Mutating an antibody Fv against a Sphingomonas RelE/ParE family toxin

The starting design is an antibody Fv modelled across the helices and strands of a RelE/ParE family toxin, from a type II toxin-antitoxin system of an unclassified Sphingomonas. All structures and binding outcomes here are computed, and none has been measured.

Target: MRKLRLSAVASADLRDIRQHSKTIFGAKVALDYMNGFRSVFGLLRERPLAGTVEEGLGQEVRKFSYRSHAVYYRFEDDVIDVIRILHHAQNARAQIGARQ

Starting design: VH: EVQLQQSGPELVQPGASVKISCKTSGYNFTSSRMHWVKQSHGKSLEWIGGIKPKNGETSYKQSFKDKATLTVDKSSSTAYMELNSLTSEDSAVYYCATDFFDYWGQGTLVTVSA VL: DILLTQSPAILSVSPGERVSFSCRASQSVFFYLHWFQQRINGSPRLLIEYATDLASGIPSRFSGSGSGTDFTLTINSVESEDIADYYCQQTFSLPTTFGSGTKLEIK

Modelled complex:
Amino acid sequence: MRKLRLSAVASADLRDIRQHSKTIFGAKVALDYMNGFRSVFGLLRERPLAGTVEEGLGQEVRKFSYRSHAVYYRFEDDVIDVIRILHHAQNARAQIGARQ
Amino acid sequence: EVQLQQSGPELVQPGASVKISCKTSGYNFTSSRMHWVKQSHGKSLEWIGGIKPKNGETSYKQSFKDKATLTVDKSSSTAYMELNSLTSEDSAVYYCATDFFDYWGQGTLVTVSA
Amino acid sequence: DILLTQSPAILSVSPGERVSFSCRASQSVFFYLHWFQQRINGSPRLLIEYATDLASGIPSRFSGSGSGTDFTLTINSVESEDIADYYCQQTFSLPTTFGSGTKLEIK
């Protein structure tokens, strides 16, 4: 199974998603939602090409949707590099081009 | 089959510098980040920093930014760490490790004599 | 920096016993917690990655559990070759950090 690495910004994205979900929906819903990301990362380690190629976001960026969010990543040299994890309402072009 | 062979032990004077090598084989050197880790006697492991061999890009733990310098030689598949302005607090075993910490060098003992 | 606190500092057990090592993170690292074994005069050896995944070549008597802030490494039947120090590491946030370690002694 391939290795998966979070960028510093993607780690911050996960942290923010957990906190927002906990604030709005409570701890049980937040825990379930975050466990889903673990499942998504497991899937991507097994099937790195499962996400769709996203034009206009830079070289070889792929998107995999999970509930209200999408995981943006690259697959190079047998490693999955997660770039961002963004809510569907967010502008991916603006967010991937900007530092958080 | 993956091997990380470090240079031998160093006994040095305070204020001197030392350069530790980590020669690699059995994997694609340029596709994998290299990390360096310090272990003082009786203490835990402490990450120093890492380097991407492909482009030389480095990252350092803040406490090591002015202490350590990481470099690579792609032609010999060798990573280097230079430690400057040595003090007794720098006496430790230093390890190189691959991107996901799944392969480690044998360690290099650095002793800074009083 | 994310602090990893390991307890106890020393575990002393008899061969064949089940032993568990605790690692607690100062903030959530989700499942980005890994376990290492270090025998005397040896280099760290990866045992468990991503909290629960057995690393290549590691005996099945080793297992990992937990997520978030509380993690456990378990040896279900300790063997004499398991005499070592055990460390946890988080890779969720830079700088990557290691726990204080737990020494396993066998009677």

Numbering is sequential along each chain, and antibody residues are marked heavy or light. Light Phe30, Phe31, Tyr32 and Phe92 cover a greasy patch that includes target Leu6, Leu14, Met34 and Phe41, while heavy Phe100 rests on the strands. Heavy Asp99, light Glu49 and light Asp53 form salt bridges with target Arg5, Lys3 and Arg45, respectively. Each mutant is compared with its parent, the best design so far.

With tyrosine in place of light Phe31, the antibody's predicted hold on the target loosens sharply. The phenylalanine lies against target Arg38 and Phe41, whereas the mutant cannot be placed reliably. The added hydroxyl may be costly to bury there. The parent stays.

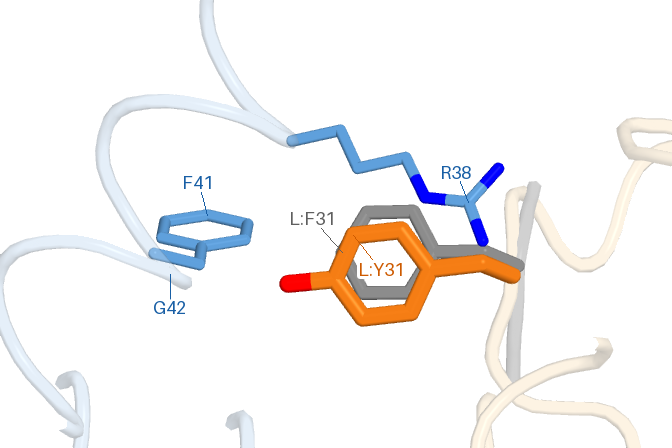
Light Phe31 (gray) and its tyrosine replacement (orange), overlaid in the parent's pose, with target Arg38, Phe41 and Gly42 (blue). Only one of the repeated predictions is pictured each time, with dashes for its possible hydrogen bonds; the text follows the consensus of the predictions, so the two can differ.

The interaction between the target and the mutant with lysine in place of heavy Ser31 is predicted to benefit. Serine simply touches target Asp77. Lysine keeps that contact and adds a salt bridge, the likely source of the gain. This mutant becomes the parent.

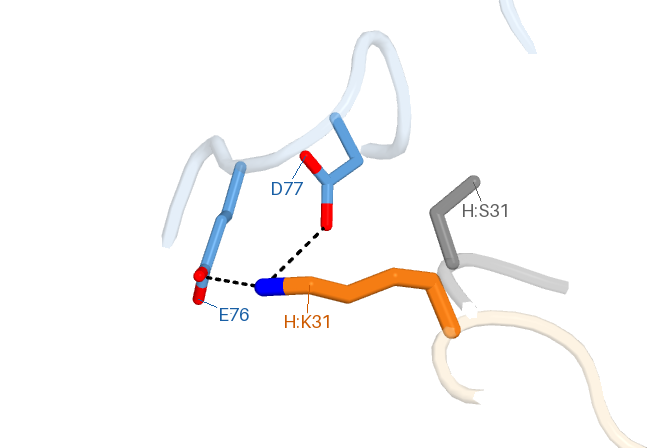
Lysine in place of heavy Ser31, with target Glu76 and Asp77.

Should phenylalanine be put in place of light Tyr50, recognition of the target is expected to deteriorate badly. The tyrosine hydrogen-bonds to the backbone of target Leu4, leans on target Arg45 and bonds through its own backbone to target Arg38. The mutant has no dependable pose and is dropped, suggesting that the hydroxyl is an anchor.

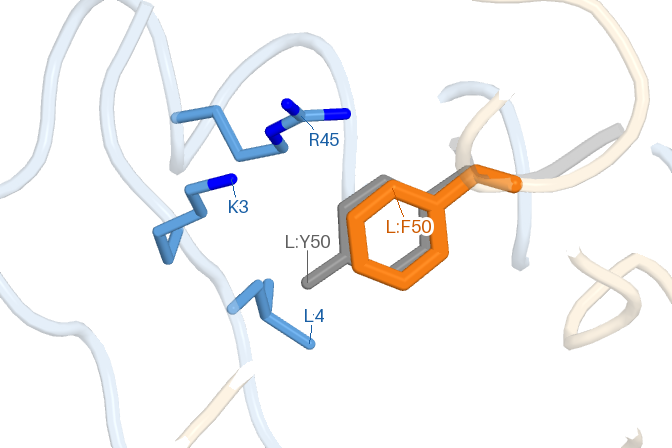
Phenylalanine in place of light Tyr50, with target Lys3, Leu4 and Arg45.

With glutamate in place of light Leu94, the modelled hold is essentially unchanged. Neither residue keeps in touch with the target, which probably explains the indifference. Light Phe30 picks up a contact with target Arg15, but the parent stays.

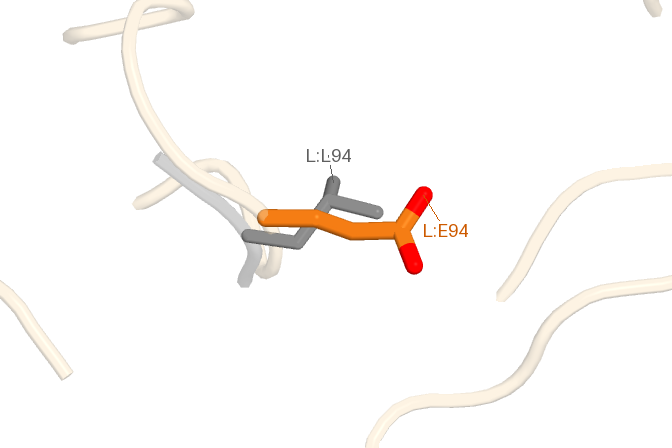
Glutamate in place of light Leu94, with no target residue near enough to draw.

The computed interaction suffers greatly with arginine in place of light Tyr32. The tyrosine sits against target Leu6, and no convincing pose emerges for the mutant. A positive charge presumably fits poorly in this hydrophobic spot, and the mutation is discarded.

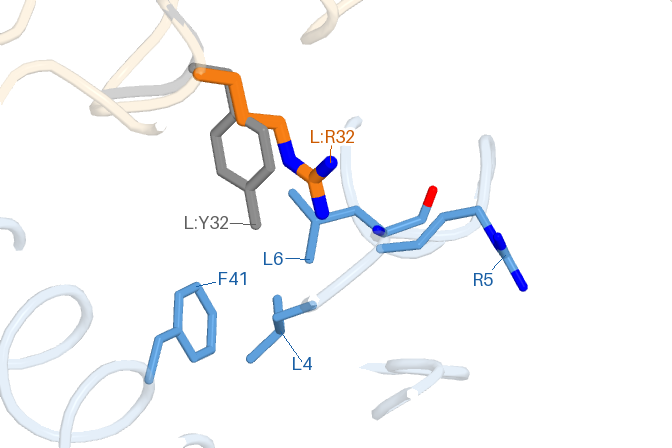
Arginine in place of light Tyr32, overlaid in the parent's pose, with target Leu4, Arg5, Leu6 and Phe41.

Should the light chain take tryptophan in place of Phe30, valine in place of Phe31 and leucine in place of Glu49, predicted recognition will deteriorate severely. In the parent, light Phe30 nestles among target Leu14, Met34, Phe37 and Phe41, light Phe31 meets target Arg38, and light Glu49 pairs with target Lys3. The mutant finds no reliable placement and is set aside. Disturbed packing or the missing salt bridge could be responsible, but no single mutation can be blamed.

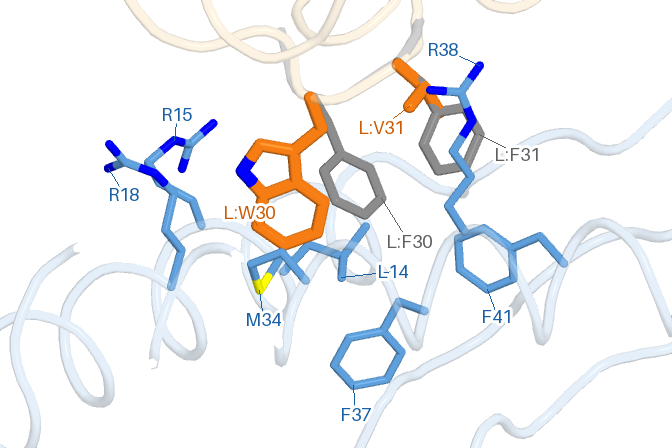
Tryptophan and valine in place of light Phe30 and Phe31, overlaid in the parent's pose, with target residues including Leu14, Met34, Arg38 and Phe41.

With methionine in place of light Phe31, the predicted hold stays about the same. Phenylalanine touches target Arg38 in this parent. Methionine reaches both Arg38 and Phe41, while light Tyr50 loses its backbone hydrogen bond to Arg38. A flexible nonpolar side chain can apparently stand in for the ring where the more polar tyrosine cannot. The parent is retained.

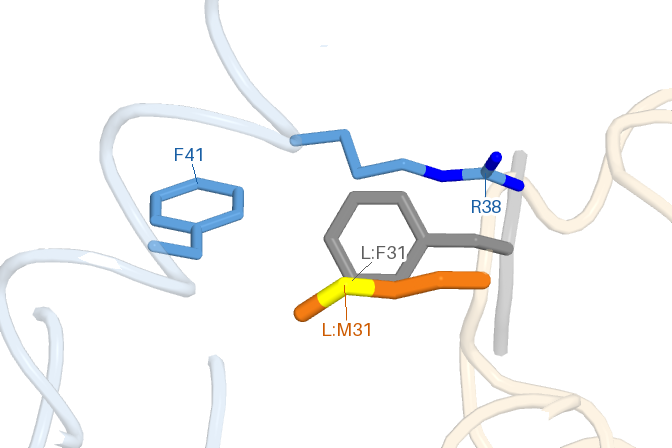
Methionine in place of light Phe31, with target Arg38 and Phe41.

The modelled interaction is largely unaffected by glycine in place of light Ser28. Serine only grazes target Arg18 and glycine makes no lasting contact, so there seems little to lose. Serine stays.

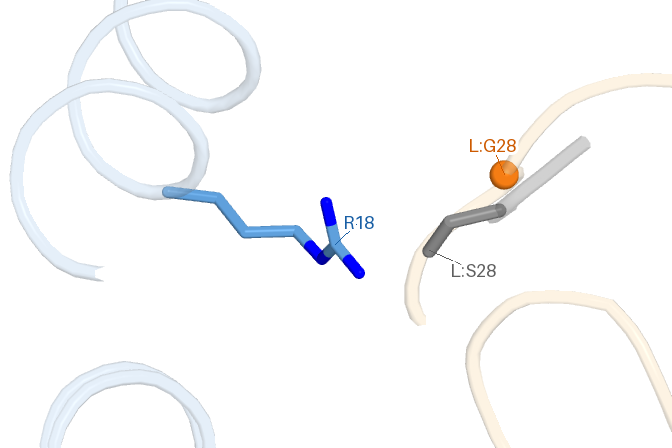
Glycine in place of light Ser28, with target Arg18.

Should tyrosine be put in place of heavy Phe100, recognition is predicted to deteriorate steeply. The phenylalanine ring lies against target Lys3, Arg5 and Val79, but the mutant's position is uncertain. Its hydroxyl may end up buried without a partner. The mutation is not kept.

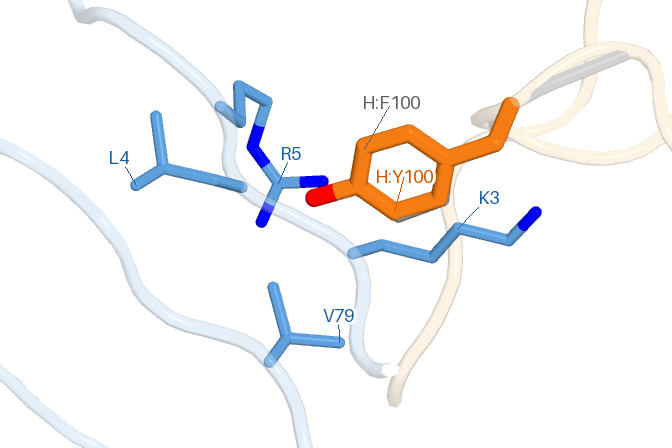
Tyrosine in place of heavy Phe100, overlaid in the parent's pose, with target Lys3, Leu4, Arg5 and Val79.

With asparagine in place of light Ala51, the computed hold loosens drastically. Alanine merely brushes target Arg38, yet the mutant yields no trustworthy pose. The contacts do not explain so large an effect, though a bigger residue might distort the loop bearing light Tyr50. Alanine stays.

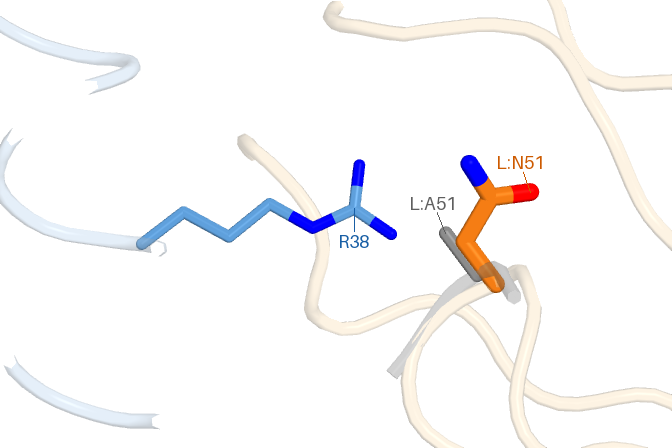
Asparagine in place of light Ala51, with target Arg38.

For the mutant with tryptophan in place of heavy Phe100, tyrosine in place of heavy Asp102 and leucine in place of light Tyr32, the predicted interaction benefits. Tryptophan keeps the contacts with target Lys3, Arg5 and Val79 and adds Leu4. Heavy Tyr102 gives up the aspartate's salt bridge to target Lys3 and makes no persistent contact, while light Leu32 takes over the packing against target Leu6. This result cannot apportion the credit, and all three mutations pass into the new parent.

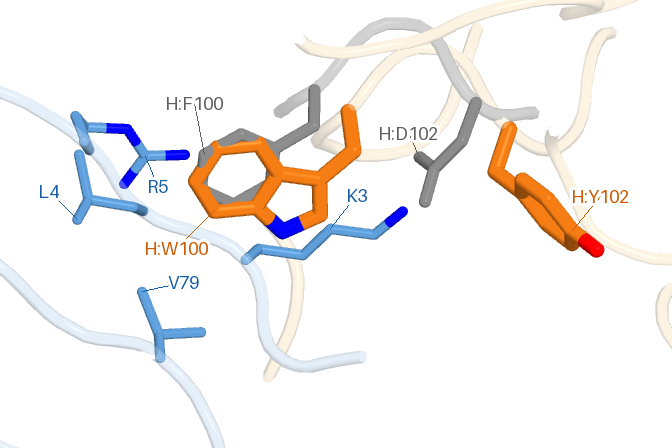
Tryptophan and tyrosine in place of heavy Phe100 and Asp102, with target Lys3, Leu4, Arg5 and Val79.

Should leucine be put in place of light Tyr50, modelled recognition will deteriorate greatly. The tyrosine here touches target Leu4 and Arg45 and still hydrogen-bonds to the Leu4 backbone. The mutant lacks a credible pose and is rejected. Like phenylalanine, leucine cannot offer that bond, which again points to the hydroxyl.

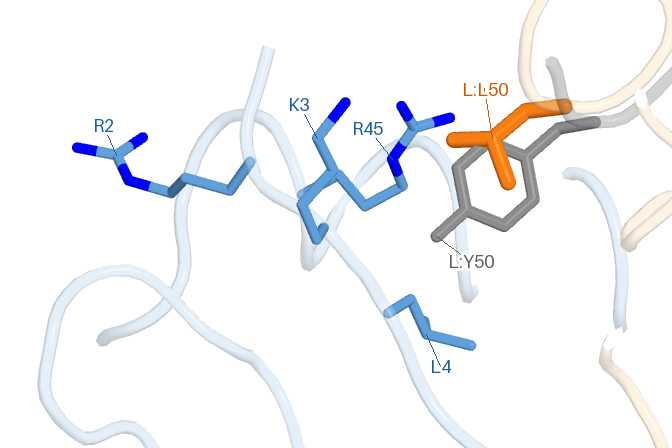
Leucine in place of light Tyr50, overlaid in the parent's pose, with target Arg2, Lys3, Leu4 and Arg45.

With leucine in place of light Phe31, asparagine in place of light Tyr50 and tyrosine in place of light Asp53, the predicted hold becomes far looser. The original residues supply, in order, packing against target Arg38 and Phe41, the bond to target Leu4 and the salt bridge to target Arg45. The mutant cannot be positioned with confidence and is dropped. Losing light Tyr50 might be enough, though the effects are not separated.

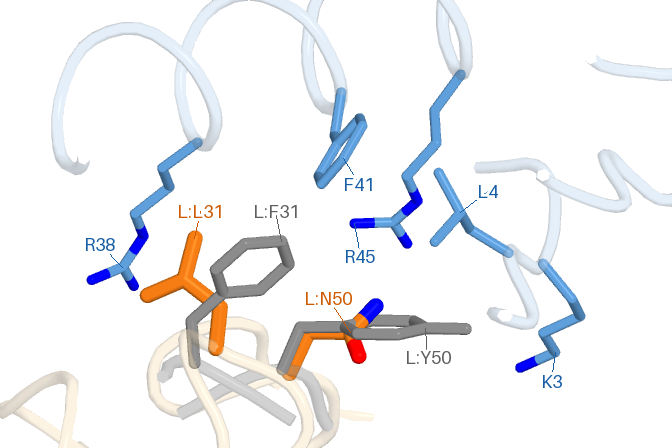
Asparagine and leucine in place of light Tyr50 and Phe31, overlaid in the parent's pose, with target residues including Leu4, Arg38, Phe41 and Arg45.

The computed interaction is practically unaffected by phenylalanine in place of light Leu32. The ring keeps the contact with target Leu6 and extends to target Leu4 and Phe41, a reminder that wider contact need not mean a better design. Leucine stays.

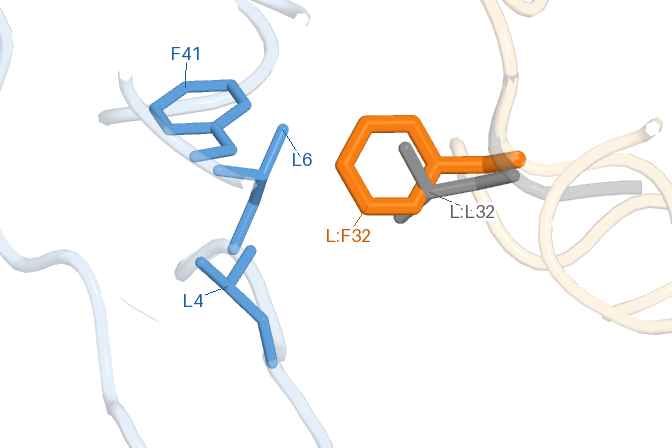
Phenylalanine in place of light Leu32, with target Leu4, Leu6 and Phe41.

Should phenylalanine return in place of heavy Trp100, recognition is expected to improve. The smaller ring lets go of target Leu4 but keeps Lys3, Arg5 and Val79, and light Glu49 now settles against target Lys3. This mutant becomes the parent. The earlier gain therefore seems to come from heavy Tyr102, light Leu32 or both, in spite of the tryptophan.

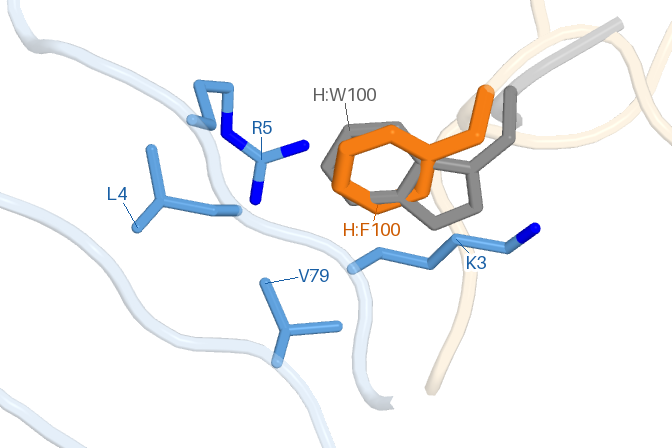
Phenylalanine in place of heavy Trp100, with target Lys3, Leu4, Arg5 and Val79.

With serine back in place of heavy Lys31, the modelled hold loosens. The salt bridge to target Asp77 disappears and only a faint contact remains, supporting the idea that the charge pair matters. Lysine is kept.

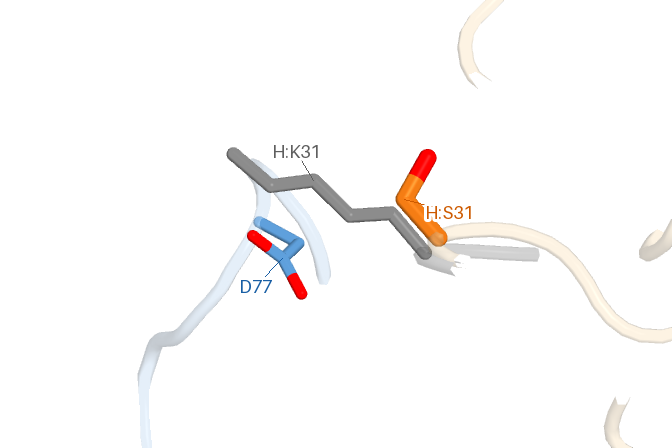
Serine in place of heavy Lys31, with target Asp77.

The predicted interaction suffers heavily with arginine in place of heavy Lys31. Despite sharing lysine's charge, arginine makes no stable contact with target Asp77 or any other target residue, and the antibody shifts position. Its longer side chain and broader tip may not suit the site. The parent stands.

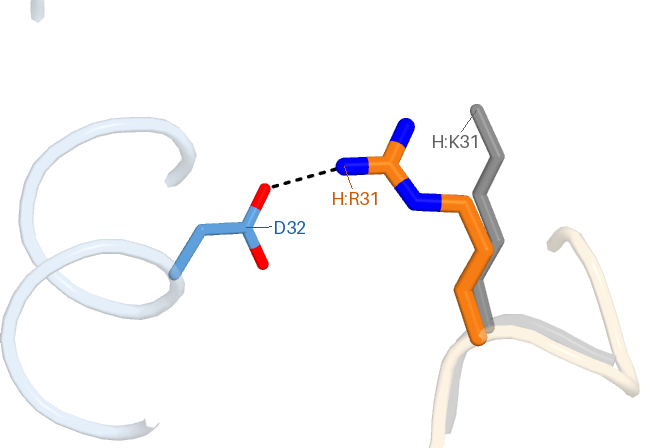
Arginine in place of heavy Lys31, with the parent overlaid in the mutant's pose and target Asp32 drawn.

The best design has lysine in place of heavy Ser31, tyrosine in place of heavy Asp102 and leucine in place of light Tyr32. It is predicted to be far better than the starting design, although confidence in its modelled interface is moderate.

Final design: VH: EVQLQQSGPELVQPGASVKISCKTSGYNFTKSRMHWVKQSHGKSLEWIGGIKPKNGETSYKQSFKDKATLTVDKSSSTAYMELNSLTSEDSAVYYCATDFFYYWGQGTLVTVSA VL: DILLTQSPAILSVSPGERVSFSCRASQSVFFLLHWFQQRINGSPRLLIEYATDLASGIPSRFSGSGSGTDFTLTINSVESEDIADYYCQQTFSLPTTFGSGTKLEIK

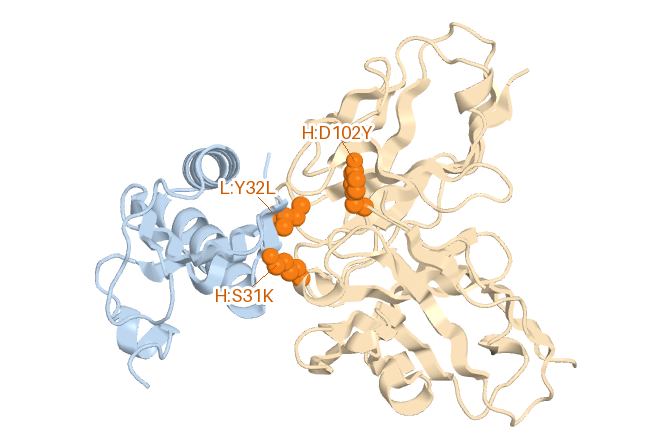
The whole final complex, with the target pale blue, the antibody pale orange and the side chains that differ from the start as orange spheres.

Against this target, the predictions favor nonpolar packing surrounded by well-placed polar partners. The packing comes from light Phe30 and Phe92, phenylalanine or methionine at light 31, leucine or phenylalanine at light 32, and phenylalanine in preference to tryptophan at heavy 100. Light 50 calls for tyrosine, apparently for its bond to the target Leu4 backbone, and heavy 31 for lysine, facing target Asp77. Heavy Asp99, light Glu49 and light Asp53 answer the target's basic residues, though none is tested alone.

The predictions argue against adding a hydroxyl to light Phe31 or heavy Phe100, replacing light Tyr50, putting arginine at light 32 or heavy 31, and putting asparagine at light 51. Light 28 and 94 tolerate the changes tried but offer no expected gain.